Student: Our target is the fibroblast growth factor 1-like protein from Hydractinia symbiolongicarpus, a colonial relative of jellyfish. What surface does the 65-residue binder cover?
Target sequence: MKTNKSSLVYYALFICMLPMLSTSYVEKFKNSKLPSNKRNILLYSKHGHYLAIYPGGTVNATIDTNSTSIVLEMQTFGRYYKRIRRPGSYYLAINNQGEIVTRKKPRKNTLFREHFDGSYFWYENDANQYILALRANYRTKNKVKATNHTRPKHHIKKTQFLIAHVPYRLQKLSEQRQRP
Starting binder sequence: MEKVKLKIKKYDDYLLYTFYREDGSVFSLEMPETQPKESALEVFRDFIKPQLGVYDIEFTEEEVE

Co-folded model of the target and the binder:
């Protein structure tokens, strides 16, 4: 069967630009100041917890589907690269010690490669290859964490995420809270 | 057996699956457009899997785009 229309368009555009933009074009896509796409989403674990970025830059997870802190802006760079932020505010990052932190501005460690394993998404920090995970903590509050650059067999479920549409009511509440 | 209403909406880069449960709760998930419907159904079953026994689901009313 024929290749789809999207593939042909990319091939043609790539060919036209290749001679001028070889190596630096690839780096520019990843390092662009402006995302190619952005939208608000909910990001939740296989265990039913939503990733939350609170005012002040704390990252955690919650089952509270009415919290405005679970509304996240997902920005796309070069198709598979993402930044995840509290809208208008802190960016999710993983530092070189494997700790979940936030940044006020986009940095190398706020960029993630988005992967799909056939059912679920998982997110690899581009700077240090730590994998975004959510610790299932039945005795304490939920914790967002990073794992090593591999997905160990017994930790795969902790790295599995789903993307959900933001309900209209929650989106409106989130917009109100973005105001100073 | 729970009957779950399923709606599918196509966007530029993904498919949105919305599941309407009998208790009134609504669950949505996004899937790459290259993935078969069965992948989304399995994800949903895994997500709501009951602690005890087999949880039978019948999906009804499918809307595409």
């Amino acid at each position: 069967m024929k290749t789809n229309k999207s593939s042909l368009v990319y091939y043609a555009l790539f060919i036209c630009m290749l001679p001028m933009l070889s190596t630096s074009y690839v780096e520019k896509f990843k390092n662009s100041k402006l995302p190619s796409n952005k939208r608000n989403i909910l990001l939740y674990s296989k265990h039913g917890h939503y990733l939350a970025i609170y005012p002040g830059g704390t990252v955690n997870a919650t089952i509270d589907t009415n919290s405005t802190s679970i509304v996240l802006e997902m920005q796309t760079f070069g198709r598979y690269y993402k930044r995840i932020r509290r809208p208008g505010s802190y960016y999710l990052a993983i530092n070189n010690q494997g700790e979940i932190v936030t940044r006020k501005k986009p940095r190398k460690n706020t960029l993630f490669r988005e992967h799909f394993d056939g059912s679920y998404f998982w997110y690899e920090n581009d700077a240090n290859q730590y994998i975004l995970a959510l610790r299932a903590n039945y005795r304490t509050k939920n914790k967002v964490k990073a794992t090593n650059h591999t997905r160990p067999k017994h930790h795969i479920k902790k790295t599995q995420f789903l993307i959900a549409h933001v309900p209209y009511r929650l989106q409106k509440l989130s917009e109100q809270r973005q105001r100073p | 057996m729970e009957k779950v209403k399923l709606k599918i909406k196509k966007y530029d880069d993904y498919l949105l699956y919305t599941f309407y449960r009998e208790d009134g709760s609504v669950f949505s998930l996004e899937m790459p457009e290259t993935q078969p419907k069965e992948s989304a159904l399995e994800v949903f079953r895994d997500f709501i899997k009951p602690q005890l026994g087999v949880y039978d689901i019948e999906f009804t009313e499918e809307e595409v785009e």

Tutor: It covers a mixed surface. The target's Phe116, Phe121, Leu162, Ile163 and Ala164 are greasy, Tyr44 is aromatic, and Arg39 and Lys46 carry positive charge. The binder's strand 3 runs beside target residues Ile163 to His165, and its helix 1 lies over Tyr44, Lys46 and Ser119. Nobody has measured binding here: the structures and the effects we discuss all come from a prediction model.

Student: The first mutant combines leucine 29 to phenylalanine with methionine 31 to alanine. What do the old residues do?

Tutor: Both sit in strand 3. Leu29 makes only slight contact with the target's Tyr44 and Ile163, while Met31 rests against Phe116. The mutant is expected to bind about as well as the baseline, which stays unchanged. Phe29 now lies against Leu162, Ala31 has no lasting contact, and the binder's Gln35 side chain hydrogen-bonds to the backbone of Gly118. Perhaps the larger side chain at 29 offsets the smaller one at 31.

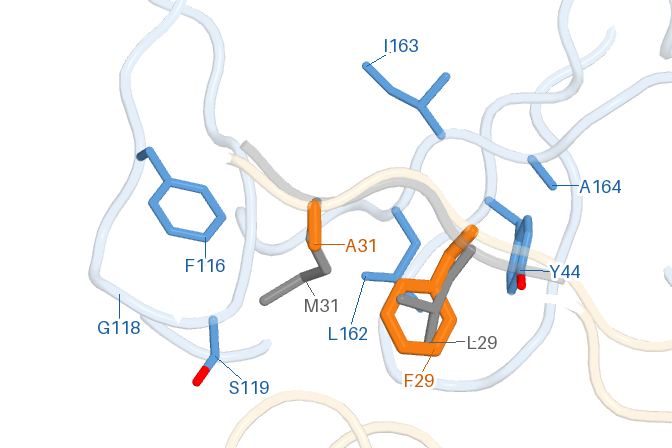
Leucine 29 to phenylalanine and methionine 31 to alanine, with old side chains gray, new ones orange, and target residues, including Tyr44, Phe116 and Leu162, blue. In every panel, a dashed line is a polar contact in that particular model; the discussion ignores those that don't recur across predictions.

Student: Next come tyrosine 14 to glutamate, glutamate 30 to arginine and phenylalanine 47 to leucine, all together.

Tutor: Tyr14, in strand 2, lies against the target's Arg39. Glu30, in strand 3, forms a salt bridge with that same arginine, and it also packs against Ile163 and pairs with it backbone to backbone. Phe47, in helix 1, covers Tyr44 and Gly48. The mutant is expected to be a much weaker binder, so the baseline stands. The model gives no reliable placement for the new side chains. An arginine at 30 would put like charges together near Arg39, a plausible problem, but the three mutations can't be separated.

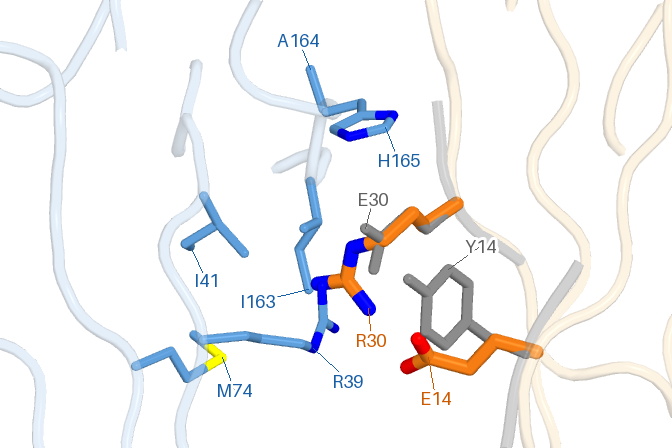
Tyrosine 14 to glutamate and glutamate 30 to arginine, laid onto the earlier design's pose, near the target's Arg39, Ile163 and His165.

Student: What about glutamate 30 to asparagine with aspartate 46 to serine?

Tutor: Glu30 has the contacts I just described. Asp46, in helix 1, forms a salt bridge with the target's Lys46 and a hydrogen bond with Tyr120. The calculation strongly disfavors this mutant, and neither mutation is kept. Its new contacts can't be read with confidence. Both replacements remove a negative charge that faces a positive one, which probably hurts, though the pair doesn't show which loss matters more.

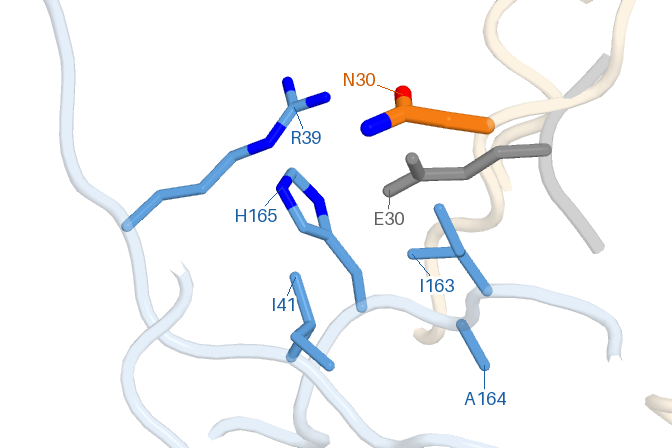
Glutamate 30 to asparagine, near the target's Arg39, Ile163 and His165.

Student: Now a single mutation, glutamine 35 to tyrosine.

Tutor: Gln35 sits in a loop and packs against the target's Phe116. With tyrosine there, the design is expected to be a far weaker binder, and the baseline keeps its glutamine. Where the tyrosine settles is unclear. It is much bulkier than glutamine, so it may simply not fit.

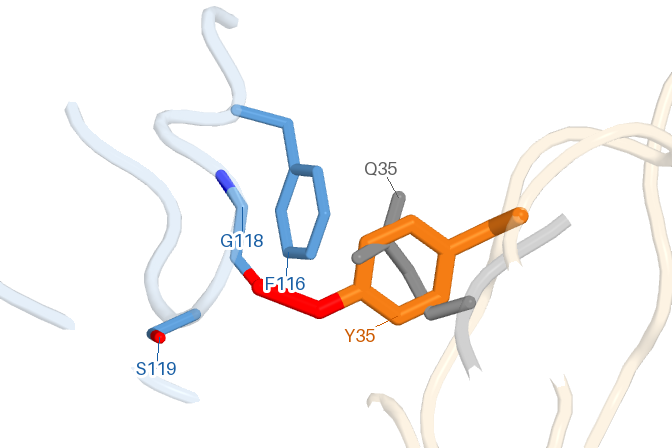
Glutamine 35 to tyrosine, near the target's Phe116, Gly118 and Ser119.

Student: And methionine 31 to histidine, also alone?

Tutor: Met31 is the strand 3 residue resting on Phe116. This mutant is expected to be a weaker binder, so methionine stays. The histidine has no trustworthy position, but it is more polar than methionine and probably suits a greasy neighbor less well.

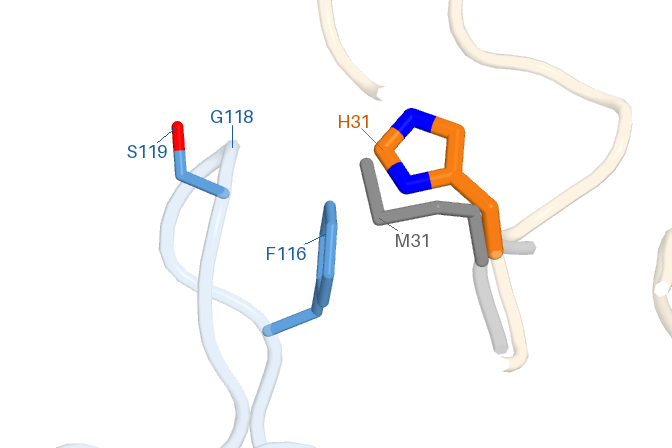
Methionine 31 to histidine, near the target's Phe116, Gly118 and Ser119.

Student: Then a triple: tyrosine 11 to phenylalanine, leucine 29 to glutamine and serine 39 to alanine.

Tutor: All three old residues touch the target lightly: Tyr11, in strand 1, near His165; Leu29 near Tyr44 and Ile163; and Ser39, in helix 1, near Gly118. The calculation disfavors the triple, and the baseline is unchanged. No new contacts can be assigned. Polar glutamine in a mostly greasy spot is one suspect, but nothing here isolates it.

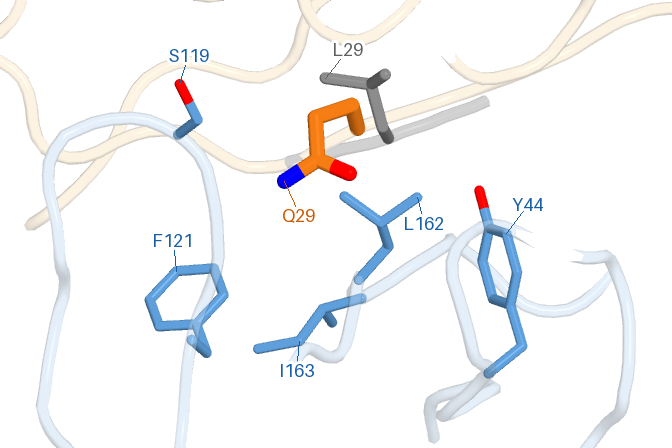
Leucine 29 to glutamine, near the target's Tyr44, Leu162 and Ile163.

Student: How about tyrosine 14 to glutamine with serine 28 to glutamine?

Tutor: Tyr14 covers Arg39. Ser28, in strand 3, hydrogen-bonds through its backbone to Tyr44 and through its side chain to the backbone of His165. The mutant is expected to bind much more weakly, and both old residues remain. The model is unsure of the new arrangement. Losing an aromatic ring at 14 and enlarging the side chain at 28 could each do harm.

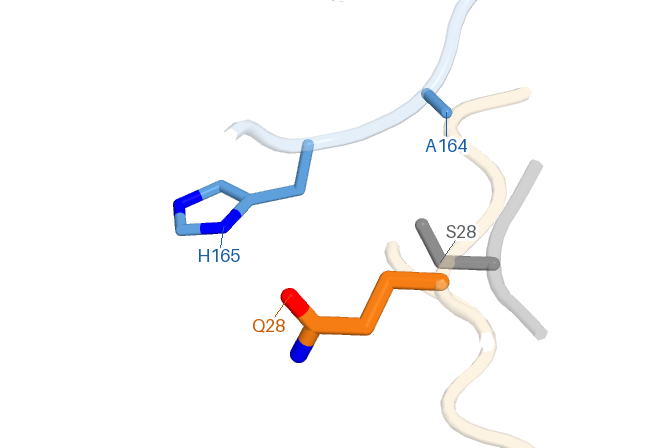
Serine 28 to glutamine, near the target's Ala164 and His165.

Student: Leucine 29 to valine looks like a small change. What happens?

Tutor: Leu29 still has only its light contacts with Tyr44 and Ile163. Even so, the mutant is expected to be a weaker binder, and leucine stays. The valine's contacts are not resolved. Since valine is also greasy but shorter, reach is a likely factor.

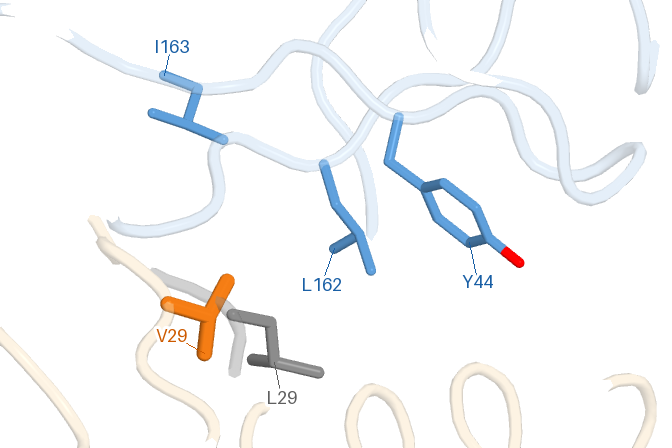
Leucine 29 to valine, near the target's Tyr44, Leu162 and Ile163.

Student: Next, methionine 31 to lysine together with phenylalanine 47 to tyrosine.

Tutor: Met31 packs against Phe116, and Phe47 against Tyr44 and Gly48. This pair is strongly disfavored by the calculation, so the baseline keeps both old residues. The predicted pose is too uncertain to list new contacts. A charged lysine beside Phe116 is a reasonable suspect, but this mutant alone can't clear the tyrosine.

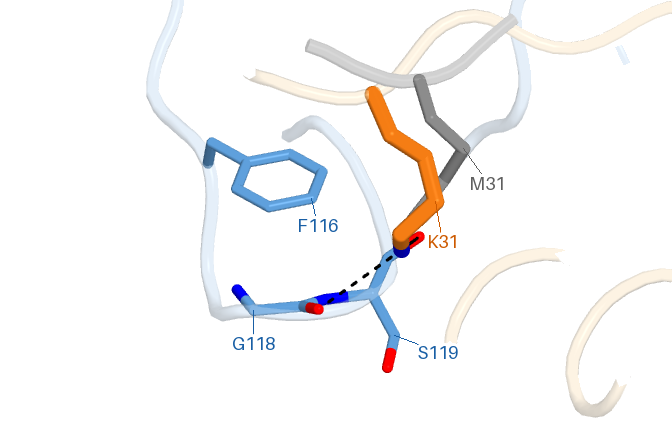
Methionine 31 to lysine, near the target's Phe116, Gly118 and Ser119.

Student: What do lysine 7 to arginine and serine 39 to lysine do?

Tutor: Lys7, in strand 1, has no lasting target contact, and Ser39 only grazes Gly118. The mutant is expected to be a stronger binder and becomes the new baseline, carrying both mutations. Arg7 still touches nothing on the target, while Lys39 hydrogen-bonds to Ser119, probably helped by its longer side chain. Elsewhere, Ser28 pairs backbone to backbone with His165, Leu29 packs on Ala164, and Gln35 bonds to the backbone of Gly118. Met31 loses Phe116, and Asp46 loses both Lys46 and Tyr120. The credit can't be divided between the two mutations.

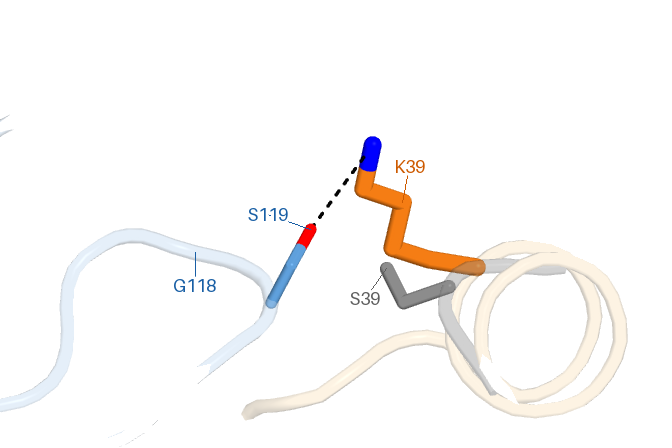
Serine 39 to lysine, near the target's Gly118 and Ser119.

Student: On that baseline, what about proline 50 to lysine?

Tutor: Pro50, in helix 1, doesn't touch the target. The mutation is favored by the calculation and joins the baseline. The side chain of the binder's Lys50 hydrogen-bonds to the backbone of the target's Lys46, and the binder's Gln51 gains a hydrogen bond to the target's Tyr50. A long polar side chain plausibly reaches what proline can't.

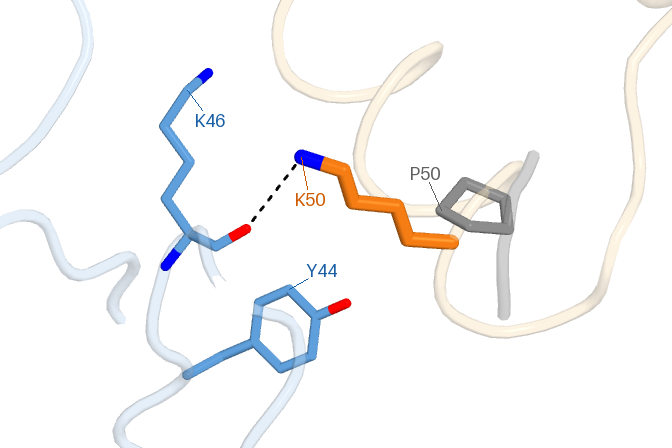
Proline 50 to lysine, with the old binder laid onto the new pose, near the target's Tyr44 and Lys46.

Student: Next is proline 32 to glutamate with valine 43 to glutamine.

Tutor: Pro32, in a loop, packs against Phe116 and Phe121. Val43, in helix 1, packs against Ser119 and Leu162. The mutant is expected to be a much weaker binder, and neither mutation is carried forward. Its side chains lack a dependable placement. Both swaps put polar groups where greasy ones meet the target, which likely costs contact, but their shares are unknown.

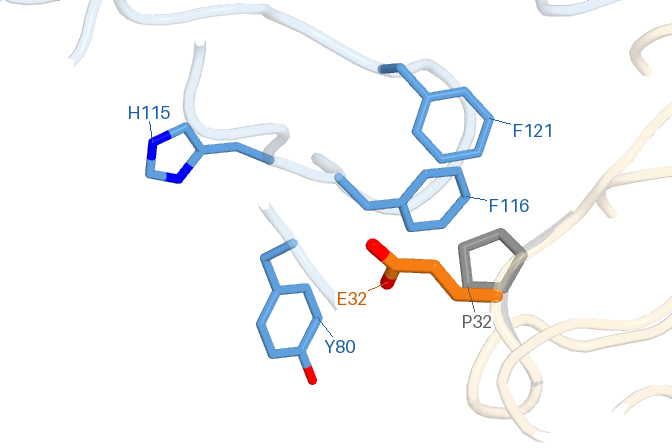
Proline 32 to glutamate, laid onto the earlier design's pose, near the target's His115, Phe116 and Phe121.

Student: And serine 28 to proline with lysine 50 to methionine?

Tutor: In the current baseline, Ser28 pairs with His165 through its backbone and packs on it, while Lys50 bonds to the backbone of Lys46. The double mutant is expected to be a weaker binder, so the baseline holds. Pro28 is modelled with the same contacts as serine. Met50 packs on Lys46 instead of hydrogen-bonding, and Tyr11 gains contact with His165, but Val43 loses Leu162 and Gln51 loses Tyr50. Those losses may matter, though the contacts don't settle which mutation is responsible.

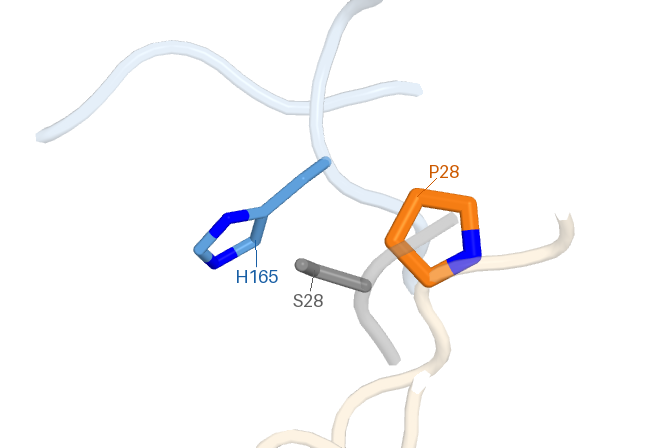
Serine 28 to proline, near the target's His165.

Student: Now leucine 16 to asparagine with glutamate 33 to glutamine.

Tutor: Leu16, in strand 2, packs against His165, and Glu33, in a loop, forms a salt bridge with the target's Arg79. The calculation strongly disfavors the pair, and both old residues stay. The new contacts remain undefined. One mutation swaps a greasy side chain for a polar one and the other removes a useful charge, so either could contribute.

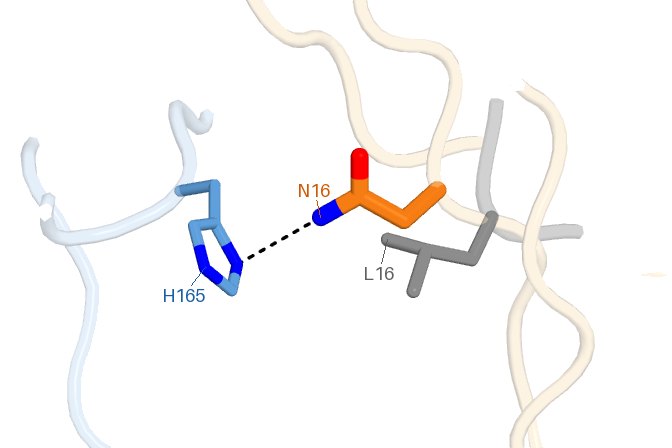
Leucine 16 to asparagine, near the target's His165.

Student: Phenylalanine 47 to tyrosine returns, this time with glutamine 35 to glutamate.

Tutor: Gln35 packs on Phe116 and bonds to the backbone of Gly118, while Phe47 packs on Tyr44 and Leu162. This mutant is expected to be a stronger binder, and both mutations enter the baseline. Glu35 keeps Phe116 but loses the bond to Gly118. Tyr47 keeps its packing and adds a hydrogen bond to the target's Tyr50, likely thanks to its hydroxyl group. Met31 also regains Phe116. Since tyrosine 47 is acceptable here, suspicion in the earlier pair shifts toward lysine 31.

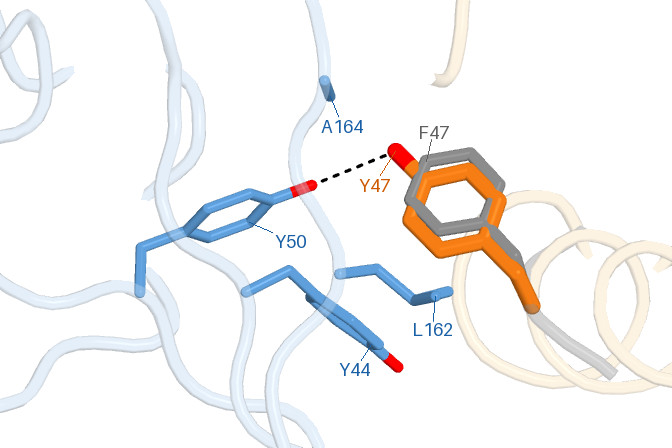
Phenylalanine 47 to tyrosine, near the target's Tyr44, Tyr50 and Leu162.

Student: What about valine 26 to threonine with proline 36 to leucine?

Tutor: Neither Val26, in strand 3, nor Pro36, in a loop, has a lasting target contact. Still, the mutant is expected to be a much weaker binder, and the baseline is kept. The new residues don't touch the target either. Phe27 gains Ala164, but Leu29 loses it, Tyr47 loses Leu162, and Gln51 loses Tyr50. The contacts don't explain why two residues away from the target would cause this.

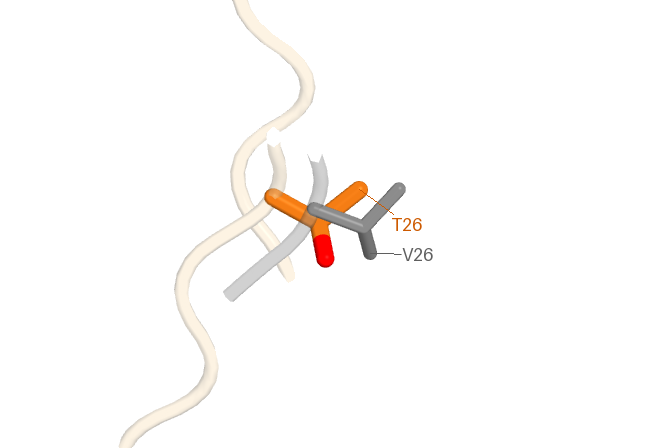
Valine 26 to threonine, with no target residue close enough to be drawn.

Student: And leucine 29 to methionine, glutamate 35 to alanine and proline 36 to leucine?

Tutor: Leu29 packs on Ala164, Glu35 on Phe116, and Pro36 on nothing in the target. The triple is favored by the calculation and becomes the baseline. Met29 reaches both Leu162 and Ala164, Ala35 keeps Phe116, and Leu36 still has no target contact. Methionine's long, flexible, greasy side chain plausibly suits position 29, but the three mutations share the credit. Leucine 36 is evidently tolerated in this setting, which makes threonine 26 the likelier problem in the previous mutant.

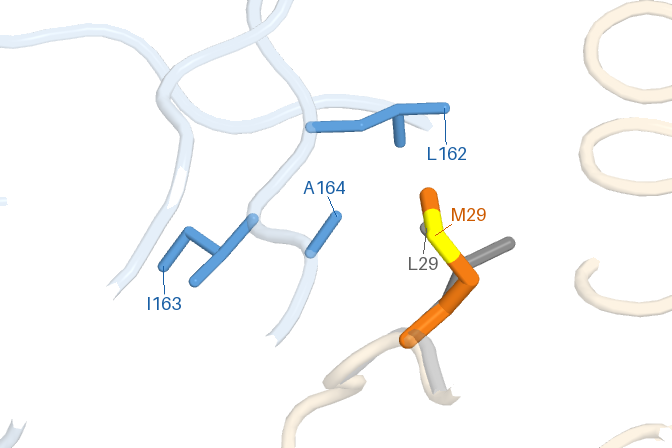
Leucine 29 to methionine, near the target's Leu162, Ile163 and Ala164.

Student: So which design comes out on top?

Tutor: This last baseline does, and it is expected to be a much stronger binder than the starting design. It carries arginine 7, methionine 29, alanine 35, leucine 36, lysine 39, tyrosine 47 and lysine 50.
Final binder sequence: MEKVKLRIKKYDDYLLYTFYREDGSVFSMEMPETALKEKALEVFRDYIKKQLGVYDIEFTEEEVE

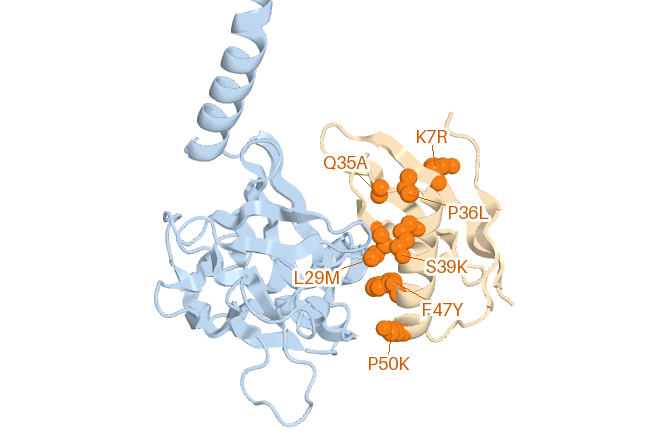
The whole final complex, target pale blue and binder pale orange, with side chains that differ from the start shown as orange spheres.

Student: What does this target want from a binder, then?

Tutor: The predictions favor greasy side chains over its greasy patch. Methionine 31 suits Phe116, and histidine alone is predicted to be worse there. Position 29 favors a long greasy residue: valine alone falls short, while methionine belongs to a favored triple. Leu16, Pro32 and Val43 look worth keeping, although each was replaced only alongside another residue. At 47, an aromatic residue seems best, with tyrosine adding a bond to Tyr50.

Near Arg39, the predictions favor glutamate at 30 and tyrosine at 14, though every test of either included other mutations. At the edges, lysine 50 helps by itself, and lysine 39 does so in company. Asp46 remains unsettled, because a favored mutant loses its contacts. Position 35 accepts glutamine, glutamate or alanine, but bulky tyrosine is strongly disfavored. The things to avoid are polar or charged groups against the greasy patch, lost negative charge beside Arg39, and the assumption that residues away from the target, such as Val26, are free to change.